Substitutions in a minibinder against a pentatricopeptide repeat protein

Our target was a pentatricopeptide repeat-containing protein from Mesangiospermae.

Target sequence: MVLRQCLPNLATFNVRIQYLVTIRKAWETNKLLVTMHYFGISPDEVTFNLVIKGFCLAEYLEMAKKVYSSLHGKGYNPNSRIYQTMIHYLSIGREFYLAFTMCKDSMKKNWFPSGDTICRLLEGLVKNVNRKDAEVIMMFVRRRIPRCSVKDLKAFKYMLSHTPKYTKDQGANY

Starting minibinder: MFNFSPEERKYLVELAEEFVDFYGEQYKKNGKKEELSDEELKELMRDFFKKKNLTPEEIEYIMEILGKVFGL

Folding the sequences together gives this model.
């Protein structure tokens, strides 16, 4: 009987990366990508989502954007988890134009971000960008199948109705 | 195509990992906000490895690995 050696594989590396994400060691996740290359193991979409999340949680938003942008050059199309992660942390980091664009693309694919993420983005758009973009997001929310929860719809409507509108000239566009 | 032995590849991979540590520390010192252009990052890599007495072929190998890691 030939005993199989237990060599590192993709699942082993993804577990290690997940642990590093939980302890906020984002740059250690990048070092594991170097190690994966040495073992001839290609990262997958799970790997990249974990790396992106790791940089987001450690507040390296520009690195998270760089990793996300590189996915096309590596032949990967981001999945719903990567979209959710990016939209959420871009909204927190006040990158509203990119968050809006990604959220719209996500919803066209029938990948709906969490209610909390949508609320953060809606508030950010109304407060800091414009109401029209927030209404575009709500158009997709109203067409969602399955329907958003009543709680989520109430929170979204509240954000649109009660968040003060940002204007460059206070009172000019009432 | 690179013709490095397994031992040579291991050493060069370890140097690539050293650069990741170095760059992460520089990024922290810059308040997590400074972002180098792709060309600036490549130049930083070349400067880092210049001090390691590497051949041009060895540097090119490490640059390829780091390019995949950093999306260059």
């Amino acid at each position: 009987m030939v005993l199989r050696q237990c060599l590192p594989n993709l699942a082993t590396f993804n577990v290690r990366i997940q642990y590093l994400v939980t302890i906020r060691k984002a740059w250690e996740t990048n070092k594991l990508l170097v190690t994966m290359h040495y073992f001839g193991i290609s990262p997958d979409e799970v790997t990249f989502n974990l790396v992106i999340k790791g940089f987001c949680l450690a507040e390296y938003l520009e690195m998270a954007k760089k990793v996300y942008s590189s996915l096309h050059g590596k032949g990967y199309n981001p999945n719903s988890r990567i979209y959710q992660t990016m939209i959420h942390y871009l909204s927190i980091g006040r990158e509203f134009y990119l968050a809006f664009t990604m959220c719209k693309d996500s919803m066209k694919k029938n990948w709906f971000p969490s209610g909390d993420t949508i609320c953060r983005l809606l508030e950010g758009l109304v407060k800091n960008v414009n109401r029209k973009d927030a209404e575009v997001i709500m158009m997709f929310v109203r067409r969602r199948i399955p329907r958003c929860s009543v709680k989520d719809l109430k929170a979204f409507k509240y954000m649109l109705s009660h968040t003060p509108k940002y204007t460059k000239d206070q009172g000019a566009n009432y | 195509m690179f013709n490095f032995s397994p031992e040579e590849r291991k050493y060069l991979v370890e140097l690539a990992e050293e650069f990741v540590d170095f760059y992460g520390e520089q990024y922290k010192k810059n308040g997590k906000k400074e972002e180098l252009s792709d060309e600036e990052l490549k130049e930083l890599m070349r400067d880092f490895f210049k001090k390691k007495n590497l051949t041009p072929e060895e540097i090119e190998y490490i640059m390829e690995i780091l390019g995949k890691v950093f999306g260059l």

Every structure and outcome here was predicted by computation, and none was measured.

The first round modelled D21P+G24N+K32M, which appeared to impair binding severely. In the starting binder, D21 on helix 1 made a salt bridge with target K31, G24 grazed target W27, and K32 in a loop hydrogen-bonded to the backbone of target A58. The variant could not be placed reliably on the target. Proline may have disrupted the helix as well as removing the salt bridge, but the three substitutions shared the blame. The starting design remained the template, meaning the best design so far.

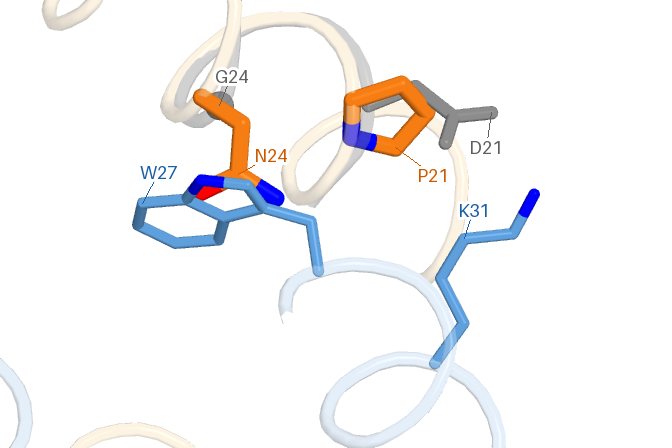
Binder G24N and D21P overlaid on the earlier pose near target W27 and K31, with old side chains gray, new ones orange and target residues blue. Throughout, dashed lines are the polar contacts of just the one model drawn; the description keeps to bonds found in a majority of the models.

Next came V20A+K28Q+L72H, predicted to weaken binding greatly. Binder V20 had rested against target N30 and K31, binder K28 against target Y60, and binder L72 had only brushed target K66. No dependable complex emerged to show which loss mattered, and the template stayed.

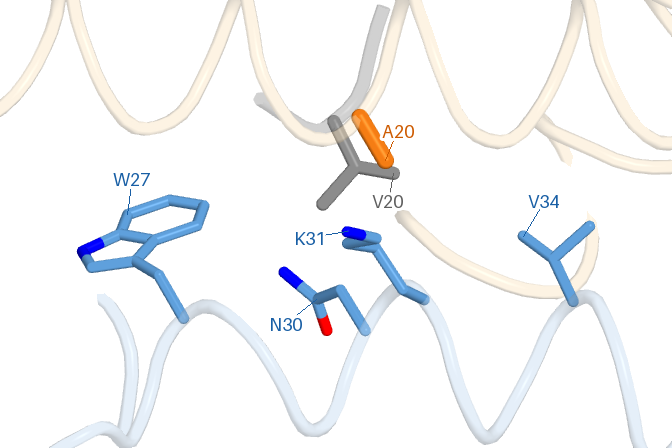
Binder V20A among target W27, N30, K31 and V34.

Here is what K32G did to the binder: it left predicted affinity about the same. Glycine gave up the lysine's hydrogen bond to target A58 and most of its contact with target Y60. Those interactions apparently contributed little, or a more flexible loop made up for them. The substitution was not kept in this round.

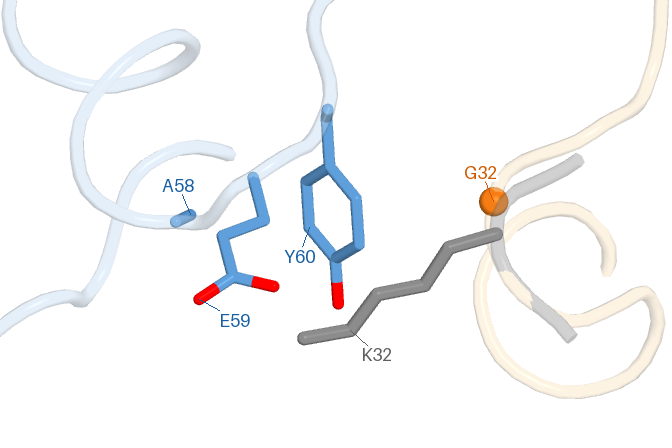
Binder K32G beside target A58, E59 and Y60.

For V20A alone, the prediction was far weaker binding than the template's. Valine had lain against target N30 and K31, and with alanine there was no trustworthy bound arrangement. Removing just two methyl groups was enough, which suggested that valine filled an important space and that its loss could account for the second round too.

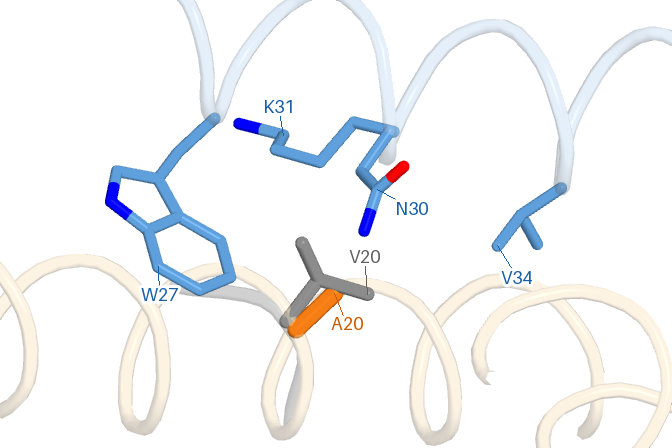
Binder V20A overlaid on the earlier pose, with target W27, N30, K31 and V34.

When K32G+E35I+I65L was set against the template, the computed advantage went to the variant. Binder E35 had held a negative charge near target E62, whereas isoleucine packed against target E62 and M63. Trading repulsion for packing was a plausible source of the gain, although it was never tested alone. On helix 3, binder L65 touched target V34 and H37 just as isoleucine had, while binder G32 only skimmed the target. Elsewhere, binder K10 lost its packing with target Y38, as did binder F70 with target W27. All three substitutions entered the template.

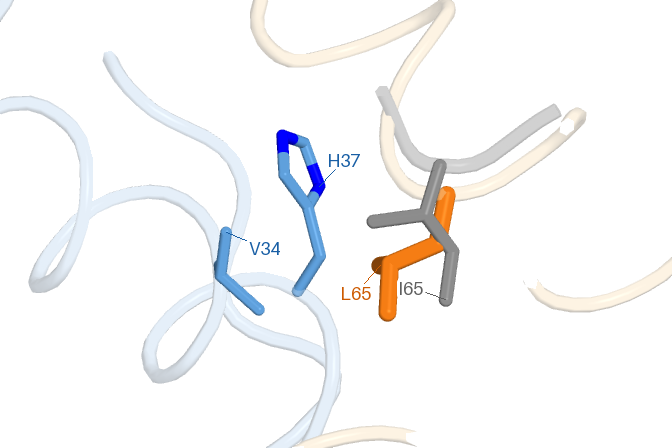
Binder I65L against target V34 and H37.

Round six modelled V20Y+K28N+G32T+F70H, and binding appeared to suffer badly. In the template, binder G32 had lightly touched target Y60 and E62, and binder F70 had grazed target W27, N30 and K66. The variant found no convincing placement and was dropped. Tyrosine may have been too large for the space that binder V20 occupied, but the other substitutions could also have contributed.

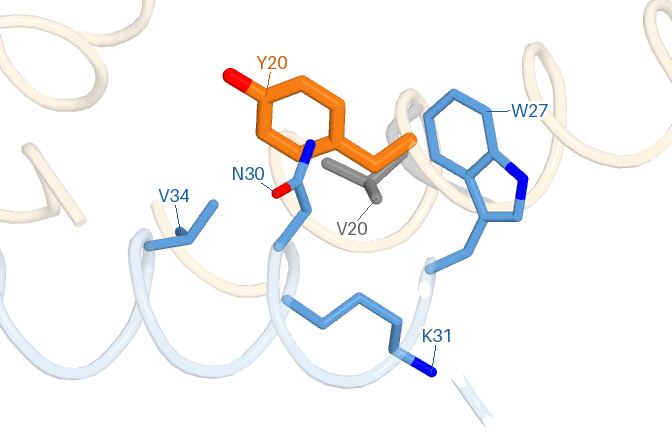
Binder V20Y overlaid on the earlier pose, with target W27, N30, K31 and V34.

G24A in the binder left predicted binding essentially as it was. The added methyl group settled against target W27, which glycine had scarcely reached, but binder V20 lost its packing with target N30. The gain and loss may have cancelled, and the template kept its glycine.

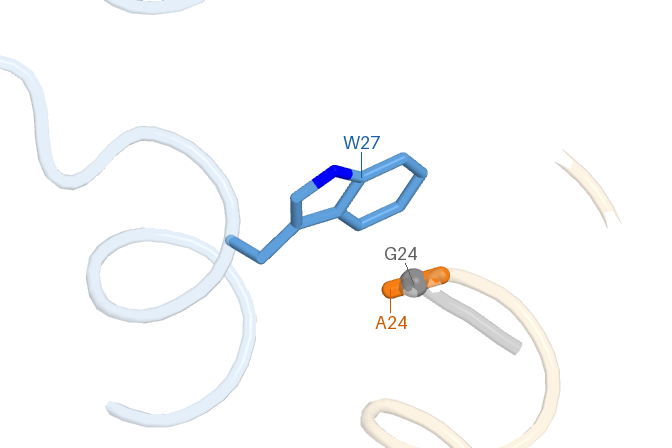
Binder G24A next to target W27.

What did Y27M do? It kept computed affinity roughly unchanged. The tyrosine on binder helix 1 had spanned target W27, Y60 and M63, while methionine retained only the tryptophan. Among other shifts, binder K28 picked up target W27 and binder I35 picked up target K66, while binder R9 let go of target Y38. An aromatic ring seemed dispensable at this position, but the template did not change.

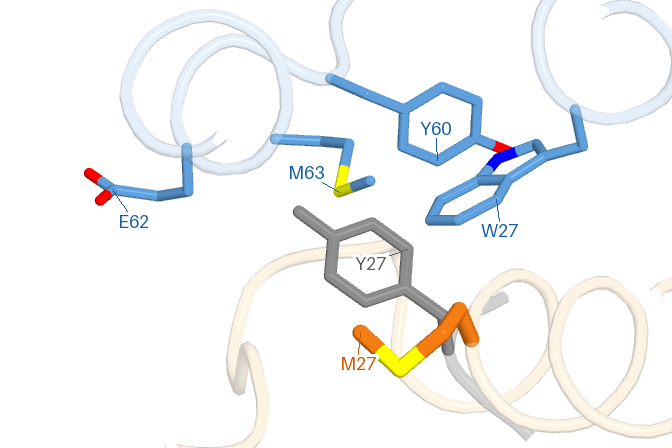
Binder Y27M with target W27, Y60, E62 and M63.

For A16Q, the computed verdict was much weaker binding than the template's. The alanine on helix 1 had made only glancing contact with target V34, yet with glutamine the binder had no reliable placement. So slight a contact did not explain the result. Perhaps there was no room for a longer, polar side chain, either against the target or within the binder.

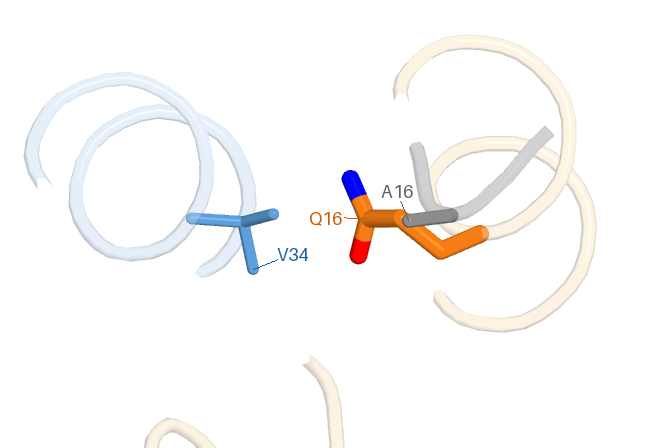
Binder A16Q overlaid on the earlier pose near target V34.

Between Y23R+D38I+F70Y and the template, the prediction favored the template by a wide margin. Binder Y23 had leaned on target W27, and binder D38 on helix 2 had formed a salt bridge with target K66. The substitutions replaced an aromatic ring with a positive charge, removed the acid, and added a hydroxyl to binder F70 near those same target residues. Any of these might have hurt, and there was no credible complex to inspect.

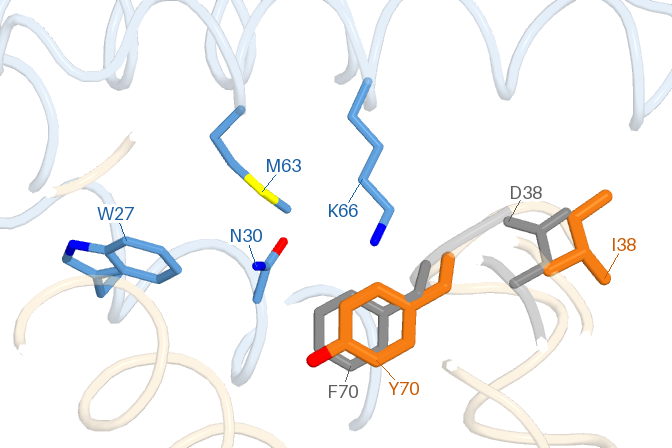
Binder F70Y and D38I with target W27, N30, M63 and K66.

Round eleven modelled V13A+D38N+L66Y, which appeared to damage binding heavily. Binder V13 had packed against target Y38, and binder L66 had just reached target V34. Alanine offered less surface, tyrosine demanded more room, and asparagine lacked the charge to pair with target K66. This variant also could not be positioned with confidence and was discarded. Both replacements of binder D38 had now fared poorly, but always alongside other substitutions.

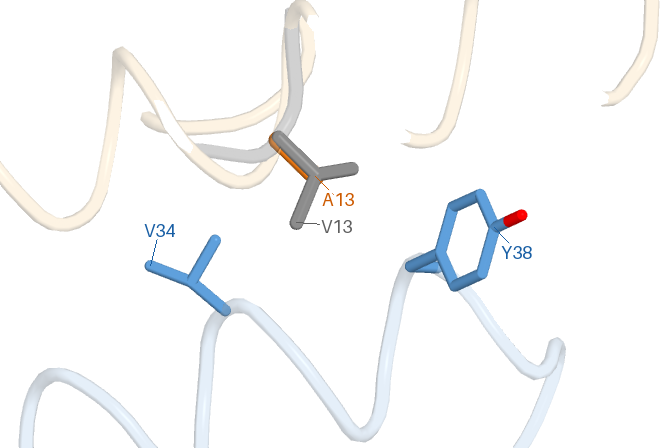
Binder V13A near target V34 and Y38.

E17Q in the binder strengthened predicted binding. Like the glutamate on helix 1, glutamine lay against target K31 and V34 and hydrogen-bonded to target T35, but it added a hydrogen bond to the backbone of target K31. An amide can donate a hydrogen bond to a backbone carbonyl, which a carboxylate cannot, and that probably explained the gain. The substitution joined the template.

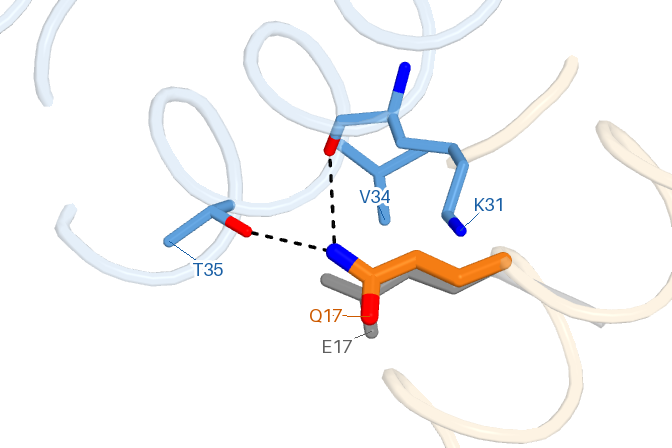
Binder E17Q with target K31, V34 and T35.

Here is what K10I+Y27Q+Y61F+I62A did: it raised predicted affinity. Binder I10 reached target V2, and binder F61 on helix 3 settled against target Y38, which the tyrosine had hardly touched. Binder Q27 kept contact with target W27 and Y60 but lost the packing and backbone hydrogen bond to target M63. Binder position 62 made no lasting target contact before or after.

The neighbors shifted too. Binder V20, L65 and F70 gained packing with target W27, Y38 and M63 respectively, while binder K28 left target Y60. Better nonpolar coverage around target Y38 may have helped, though no single substitution could claim the credit. All four were carried forward.

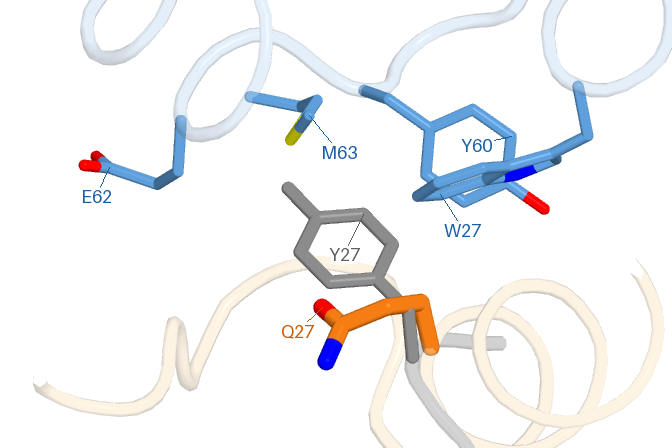
Binder Y27Q with target W27, Y60, E62 and M63.

For E14K+G24A+L72N, the prediction was improved binding over the template, and all three were kept. Binder A24 again met target W27, while binder V20 lost packing with target W27 and N30. Binder K14 had no consistent partner on the target. At the binder's tail, N72 brushed target S70, G73 and K74, and neighboring binder G71 gained a backbone hydrogen bond to target K74. Because G24A alone had been neutral on an earlier template, the benefit may have come from the tail or from the combination.

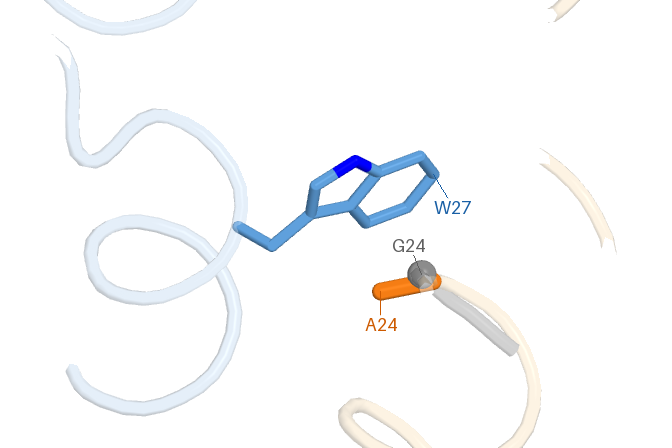
Binder G24A beside target W27.

With P6V+V20Q+L65F against the template, the computed advantage lay heavily with the template. Binder P6 had made no stable target contact, but binder V20 had rested on target K31, and binder L65 had nestled among target V34, H37 and Y38. No reliable complex was obtained. A longer, polar residue at position 20 or a bulky ring at 65 could each have spoiled the fit.

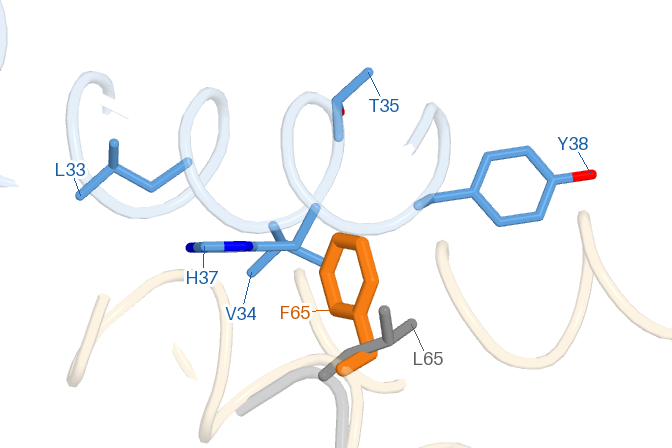
Binder L65F overlaid on the earlier pose, with target L33, V34, T35, H37 and Y38.

The best design overall was therefore the one from round fourteen, carrying K10I+E14K+E17Q+G24A+Y27Q+K32G+E35I+Y61F+I62A+I65L+L72N. Its interface was modelled with confidence, and its predicted binding was far better than the starting design's.

Final minibinder: MFNFSPEERIYLVKLAQEFVDFYAEQQKKNGGKEILSDEELKELMRDFFKKKNLTPEEIEFAMELLGKVFGN

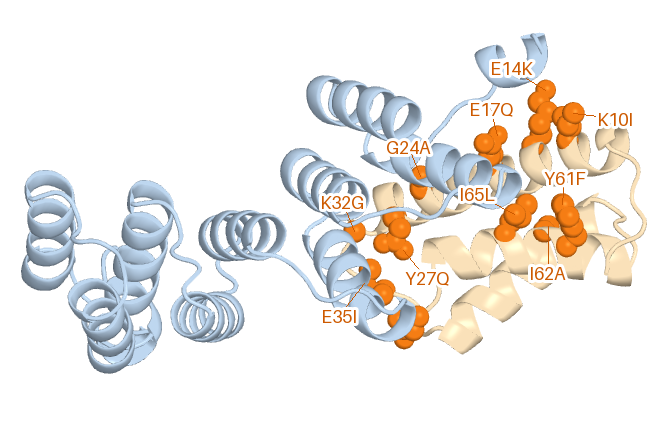
The final complex, with the target pale blue, the binder pale orange and side chains that differ from the start as orange spheres.

So what did this target want from a binder? Along binder helix 1, the predictions favored a close fit: small alanine at 16, glutamine at 17 to hydrogen-bond with target T35 and the backbone of target K31, and valine at 20 against that same lysine. These preferences had the clearest support, each from a single substitution. Binder Y23, A24 and Q27 covered target W27, with some freedom of choice at 24 and 27.

Elsewhere the evidence came from combinations or contacts alone. The favored design put nonpolar binder V13, F61, L65 and V69 over the patch formed by target V34, H37 and Y38, and binder I35 and F70 against target M63. It kept salt bridges from binder D21 and D38 to target K31 and K66, and held target K74 through backbone hydrogen bonds from binder K68 and G71.

The predictions argued against glutamine at binder 16 and alanine at 20, and every other replacement of that valine also belonged to a much poorer variant. More tentatively, they discouraged an acid facing target E62, proline in the middle of helix 1, larger aromatic residues at binder 65 or 66, and giving up either salt bridge.